# Designing a minibinder against a Pseudomonas nucleoside 2-deoxyribosyltransferase

The chemical problem at this site is one of mixed surfaces: a binder must satisfy the backbone of a β-strand while covering neighboring helices whose nonpolar side chains lie among charged ones. The target is nucleoside 2-deoxyribosyltransferase from the Pseudomonas syringae group. Every structure and binding effect described here is computed, and none is measured.

Target sequence: MTLGRTPHETAQQIYSMNVAMIHRCAAVLVNLNVFRGLEPDSGSAFEVGMAVALNKPVWAYFEPVTSLRELVSHDEHGFDRDGFMVEDFDLPRNLMLACSWAGTSSTVELGAEALARYLNGLKVMPGE

Starting binder, 63 residues: MSSEEKAKKVMKKLLDILKENEDYAFVISYKEGKNGDIELVFLVPKEDLEEFEKLYFEKLKLQ

The binder's second strand pairs with the target between Ala26 and Asn31. Its first helix lies against the target helix bearing Val108 and Ala112, and its second covers the target's Ile14, Met17 and Met21.

## 1. Leucine 43 to phenylalanine

In the mutant with leucine 43 changed to phenylalanine, the predicted interaction with the target is strengthened. Both residues, on the binder's second strand, make backbone hydrogen bonds to target Ala26 and Ala27 and pack against Ala27, Leu115 and Leu119. The ring also reaches target Ala112 and Ala116, probably filling room left by these small side chains. The edit is carried forward.

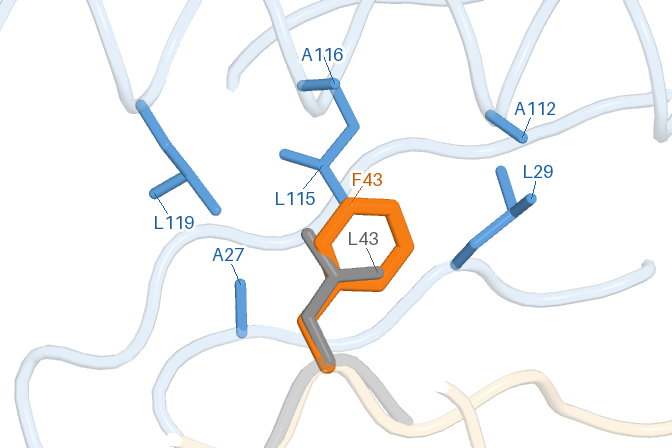
Leucine 43 (gray) to phenylalanine (orange), with target Ala27, Ala112, Leu115, Ala116 and Leu119 in blue. These views use one predicted model apiece and draw its polar contacts as dashes; the text goes by what most predictions agree on, which may be fewer bonds.

## 2. Isoleucine 17 to valine, leucine 40 to lysine, tyrosine 56 to histidine

Changing isoleucine 17 to valine, leucine 40 to lysine and tyrosine 56 to histidine gives a mutant predicted to associate more readily than the best design so far. On the second strand, Lys40 keeps leucine's packing against target Val28 and Val30 and adds a salt bridge to Glu47, a job suited to a long hydrocarbon stem with a charged tip. In the first helix, Val17 trades target Ala112 for Ala116, while His56 in the second helix still touches target Met21. The salt bridge is a plausible cause, but is not isolated. All three edits are kept.

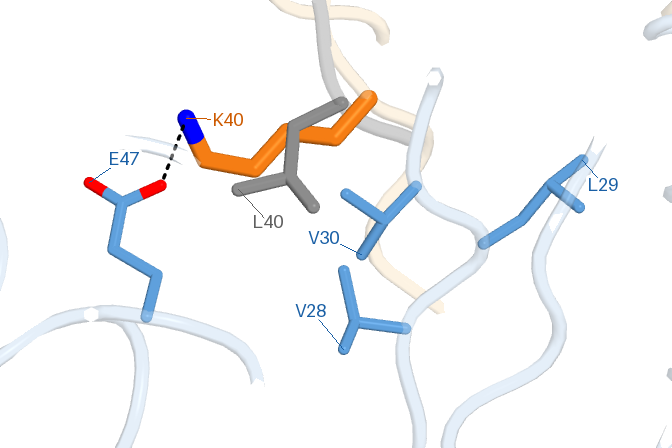
Leucine 40 to lysine, with target Val28, Val30 and Glu47.

## 3. Lysine 6 to arginine

With the best design so far as the baseline, lysine 6 to arginine leaves predicted affinity about level. Lysine has no steady target contact from the first helix, whereas arginine touches target Val108 and forms a salt bridge with Glu109. Competition from water may make that pair worth little. Lys6 stays.

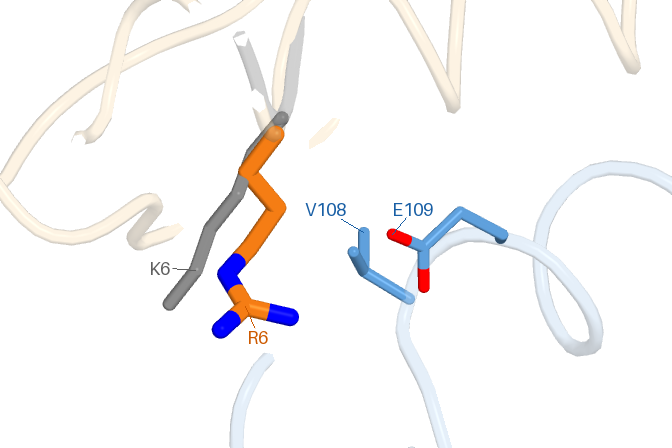
Lysine 6 to arginine, with target Val108 and Glu109.

## 4. Leucine 62 to valine

For leucine 62 to valine, little effect on affinity is expected. At the end of the second helix, the shorter side chain loses target Gln13 but still covers Ile14 and Met17, which may be the contacts that matter. Leu62 stays.

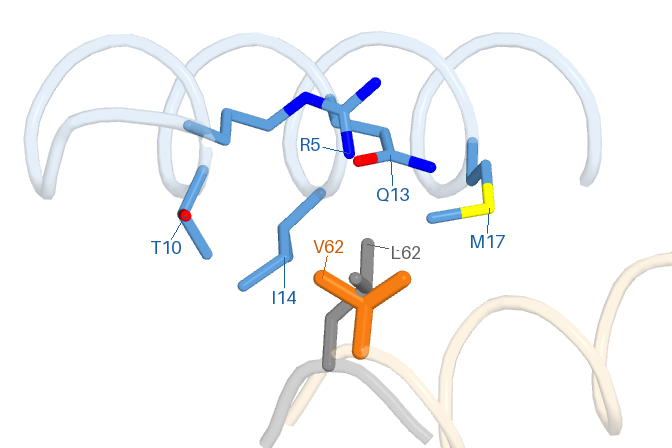
Leucine 62 to valine, with target Gln13, Ile14 and Met17.

## 5. Glutamate 51 to isoleucine

With glutamate 51 changed to isoleucine, the modelled interaction is preserved. Either side chain packs against target Arg24 from the second helix, suggesting that this position does not depend on a negative charge. The edit is not adopted.

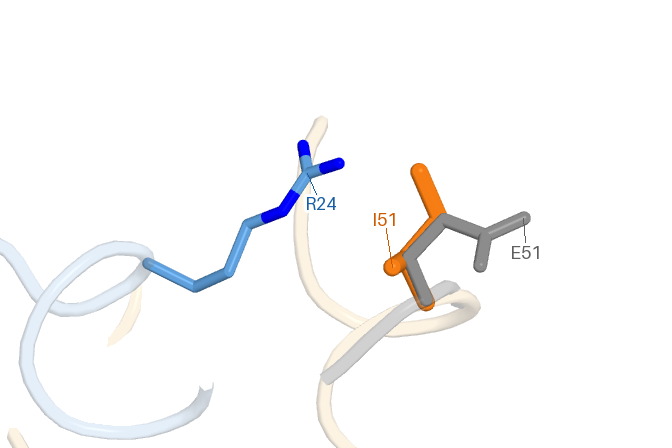
Glutamate 51 to isoleucine, with target Arg24.

## 6. Glutamate 51 to aspartate

The mutant with glutamate 51 changed to aspartate is predicted to associate about as readily as the best design so far. The shorter acid only grazes target Arg24, although binder Phe52 now packs there. Position 51 appears tolerant, and glutamate remains.

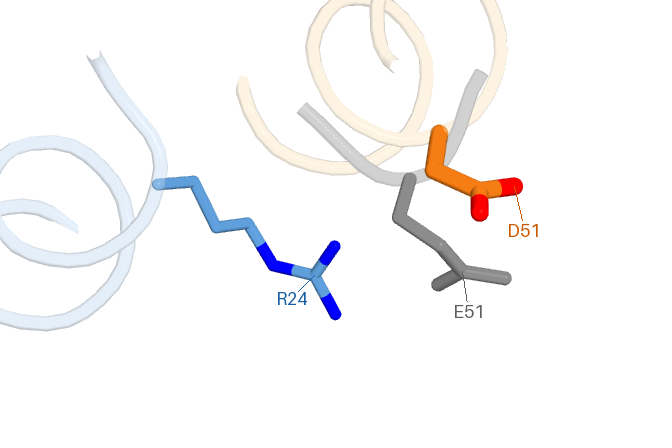
Glutamate 51 to aspartate, with target Arg24.

## 7. Leucine 55 to tyrosine

Leucine 55 to tyrosine keeps predicted affinity near baseline. Leucine, in the second helix, covers target Ala20 and Met21; tyrosine keeps Ala20 but exchanges Met21 for Met17 and Arg24. The larger ring seems to move the packing without improving it, and Leu55 stays.

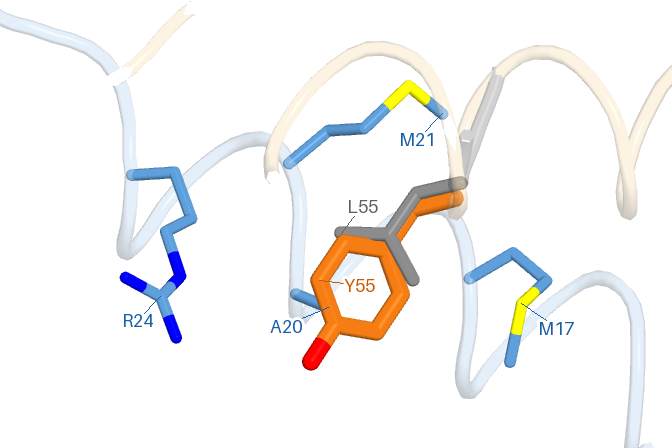
Leucine 55 to tyrosine, with target Met17, Ala20, Met21 and Arg24.

## 8. Tyrosine 24 to serine

The expected effect of tyrosine 24 to serine on affinity is detrimental. From the first strand, tyrosine covers target Ala26 and Leu119, while serine makes no lasting contact. Uncovering this nonpolar patch probably costs more than a new salt bridge between binder Lys31 and target Asp41 returns. Tyr24 stays.

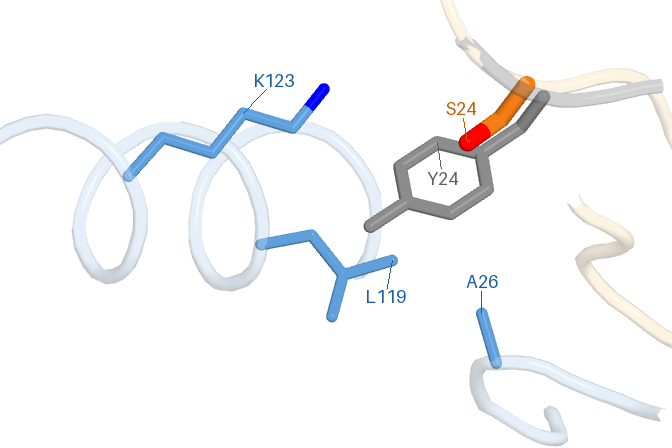
Tyrosine 24 to serine, with target Ala26, Leu119 and Lys123.

## 9. Lysine 40 to leucine, phenylalanine 43 to leucine, histidine 56 to tyrosine

In the mutant combining lysine 40 to leucine, phenylalanine 43 to leucine and histidine 56 to tyrosine, the predicted interaction is weakened. These reversions remove the salt bridge to target Glu47 and the ring's contacts with Ala112 and Ala116, while position 56 still touches target Met21. The result agrees with the first mutant, though the loss cannot be divided among the edits. None is kept.

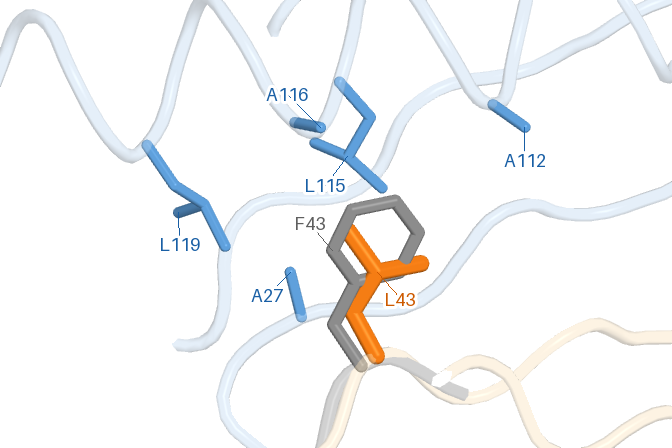
Phenylalanine 43 to leucine, with target Ala27, Ala112, Leu115, Ala116 and Leu119.

## 10. Valine 10 to leucine, isoleucine 38 to tryptophan, leucine 62 to tyrosine

Together, valine 10 to leucine, isoleucine 38 to tryptophan and leucine 62 to tyrosine give a mutant predicted to associate less readily than the best design so far. Leu10 keeps valine's contacts, and Tyr62 exchanges target Gln13 for Thr10. In the loop before the second strand, Ile38 hydrogen-bonds through its backbone to target Asn31 and Tyr61 and packs against Val108; tryptophan loses these interactions. Its bulk may displace the loop, but it is not tested alone. The set is discarded.

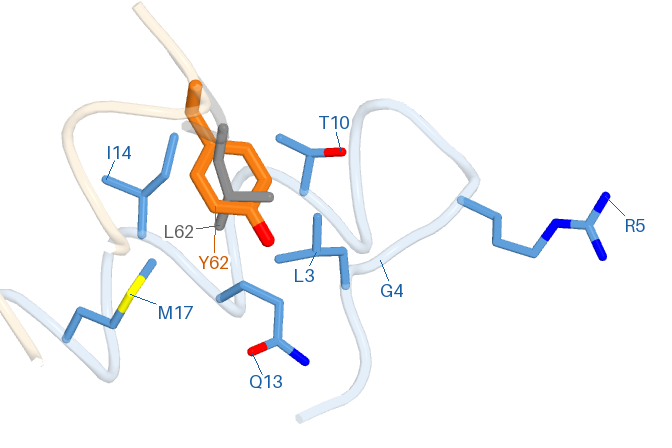
Leucine 62 to tyrosine, with target Thr10, Gln13, Ile14 and Met17.

## 11. Valine 41 to lysine

Against the best design so far, valine 41 to lysine sharply lowers predicted affinity. Valine sits in the middle of the paired strand, packing against target Leu29 and hydrogen-bonding to its backbone. The mutant cannot be placed on the target with confidence, so its contacts are unknown. Burying a charge at this nonpolar position is a likely problem. Val41 stays.

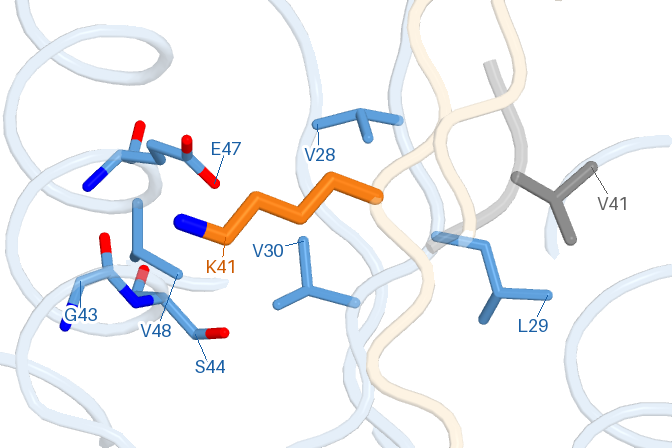
Valine 41 to lysine, laid onto the earlier design's pose, with target Val28, Leu29 and Val30.

## 12. Valine 17 to alanine, tyrosine 24 to asparagine, phenylalanine 43 to glutamate

The expected effect of combining valine 17 to alanine, tyrosine 24 to asparagine and phenylalanine 43 to glutamate is strongly detrimental. Ala17 and Asn24 scarcely reach the target. Glu43 keeps the backbone hydrogen bonds but loses target Ala112, Leu115 and Ala116, and brings an acid into nonpolar surroundings. All three edits thin the packing on the same target helix, and any could contribute. None is kept.

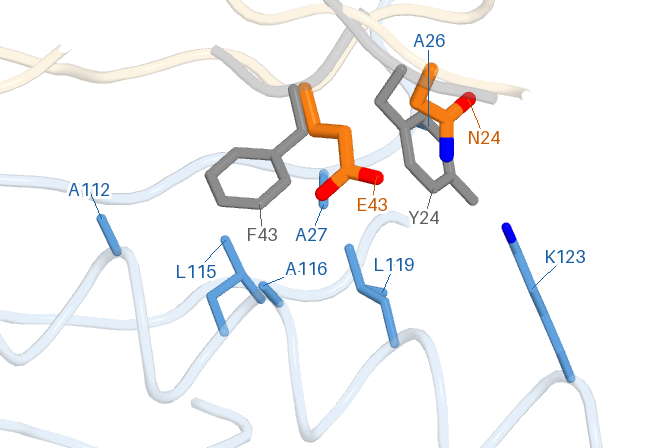
Phenylalanine 43 to glutamate and tyrosine 24 to asparagine, with target Ala26, Ala27, Leu115 and Leu119.

## 13. Phenylalanine 43 to glutamine

With phenylalanine 43 changed to glutamine, the modelled interaction is weakened. Glutamine retains the backbone pairing and all the ring's packing partners except target Ala112. Reaching these residues is apparently not enough, since a polar amide is costly to bury among alanines and leucines. Phe43 stays.

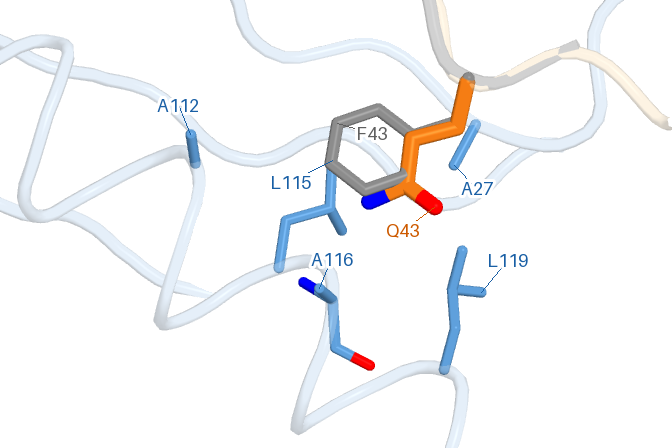
Phenylalanine 43 to glutamine, with target Ala27, Ala112, Leu115, Ala116 and Leu119.

## 14. Valine 17 to isoleucine

The mutant with valine 17 changed to isoleucine is predicted to associate about as readily as the best design so far. Isoleucine keeps target Glu113 and loses Ala116. This reversion suggests that the second mutant owes its gain mainly to position 40, position 56 or both. Val17 remains.

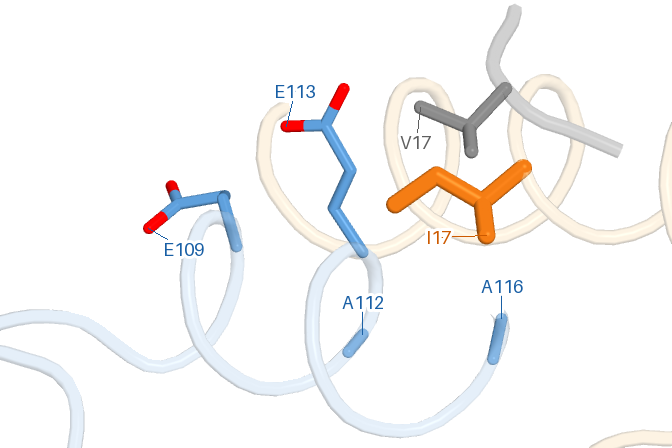
Valine 17 to isoleucine, with the old binder laid onto the new pose beside target Ala112, Glu113 and Ala116.

## 15. Valine 41 to isoleucine

Valine 41 to isoleucine holds predicted affinity near baseline. Both the backbone pairing and the packing with target Leu29 survive. Unlike lysine, isoleucine is nonpolar and β-branched, which probably lets it stand in for valine on a strand. The edit is not adopted.

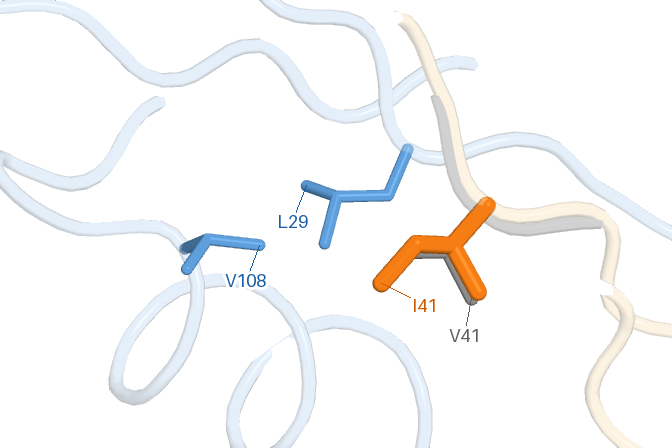
Valine 41 to isoleucine, with target Leu29 and Val108.

## 16. Valine 10 to leucine

For valine 10 to leucine, no appreciable effect on affinity is expected. Both residues pack against target Val108 and Glu109 from the first helix, so the extra carbon finds no new partner. This edit is therefore unlikely to explain the tenth mutant's loss by itself. Val10 stays.

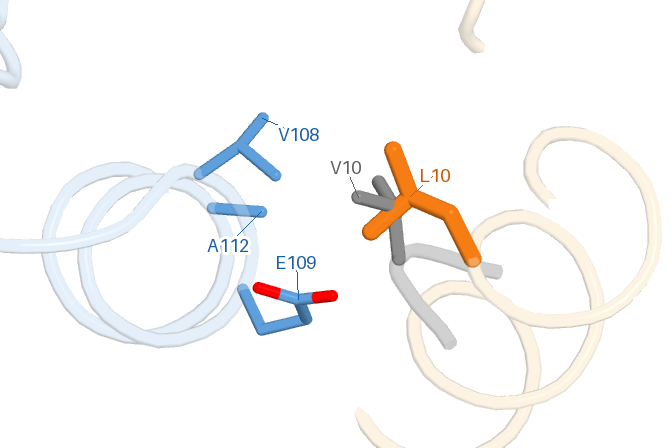
Valine 10 to leucine, with target Val108, Glu109 and Ala112.

## 17. Tyrosine 24 to tryptophan, aspartate 48 to glutamate, leucine 62 to tyrosine

In the mutant combining tyrosine 24 to tryptophan, aspartate 48 to glutamate and leucine 62 to tyrosine, the predicted interaction is preserved. Trp24 still covers target Ala26 and Leu119, and Glu48 in the second helix keeps the salt bridge to target Arg24. Tyr62 adds packing with target Thr2 and Thr10 and hydrogen bonds to Arg5 and Gln13, without net benefit to the set. Its tolerance here further implicates Trp38 in the tenth mutant. These edits are not kept.

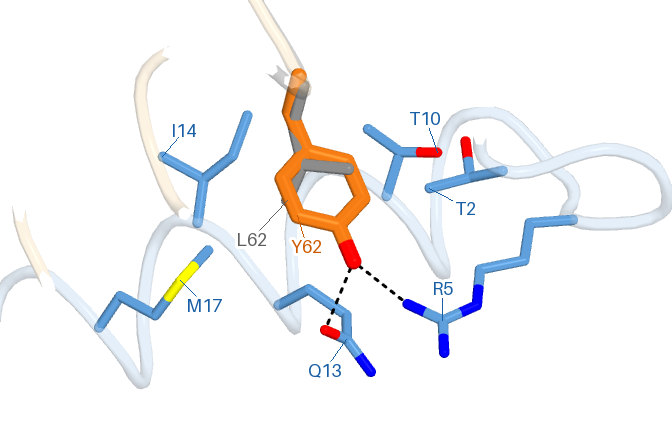
Leucine 62 to tyrosine, with target Thr2, Arg5, Thr10, Gln13, Ile14 and Met17.

## 18. Proline 45 to leucine

Changing proline 45 to leucine gives a mutant predicted to associate more readily than the best design so far. Proline, at the end of the second strand, packs against target Cys25 and Ala26, whereas leucine only brushes Ala26, so local contacts do not explain the gain. Elsewhere, binder Val17 and Phe26 gain target Ala112, binder Lys31 pairs with target Asp41, and binder Val10 loses its contacts. Freeing the backbone from proline's ring may let the binder settle differently. The edit is carried forward.

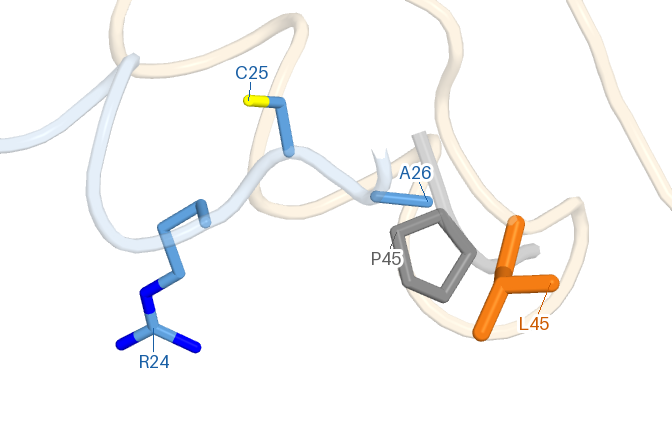
Proline 45 to leucine, with target Arg24, Cys25 and Ala26.

## 19. Valine 17 to isoleucine, glutamate 39 to lysine, histidine 56 to tyrosine

Relative to the best design so far, valine 17 to isoleucine, glutamate 39 to lysine and histidine 56 to tyrosine together lower predicted affinity. Positions 17 and 56 keep their partners. On the second strand, Lys39 retains backbone pairing with target Asn31 and removes a like-charge approach to Asp41, yet binder Lys31 loses its salt bridge to that aspartate. The two lysines may repel each other, though Tyr56 could also be responsible. The set is discarded.

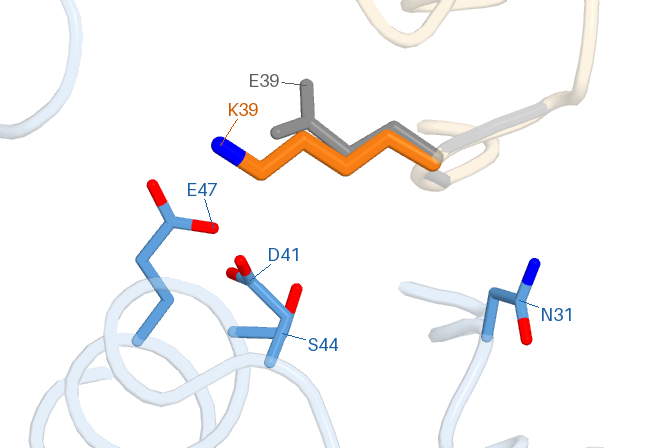
Glutamate 39 to lysine, with target Asn31, Asp41 and Glu47.

## The final design and what the target favors

The eighteenth mutant is the best overall, with a confidently modelled interface and far stronger predicted binding than the start. It carries Val17, Lys40, Phe43, Leu45 and His56.

Final binder sequence: MSSEEKAKKVMKKLLDVLKENEDYAFVISYKEGKNGDIEKVFFVLKEDLEEFEKLHFEKLKLQ

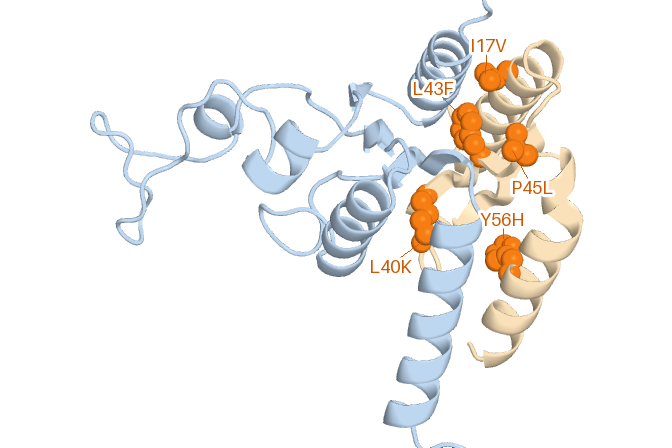
The final complex, with the target pale blue, the binder pale orange and side chains that differ from the start as orange spheres.

The predictions favor a paired strand with nonpolar side chains at its center: valine or isoleucine at binder position 41 against target Leu29, and phenylalanine at 43 against target Ala112, Leu115, Ala116 and Leu119. An aromatic ring at binder position 24 covers target Ala26 and Leu119, and leucine is preferred to proline at 45. Binder Lys40, which reaches target Glu47, and His56 are favored as a pair, with their separate contributions unresolved.

The helical positions 6, 10, 17, 51, 55 and 62 of the binder tolerate some variation, and added contacts there bring no clear predicted gain on their own. The predictions argue against a charge at 41, a polar side chain at 43, a small polar one at 24 and, less certainly, tryptophan at 38 or lysine at 39.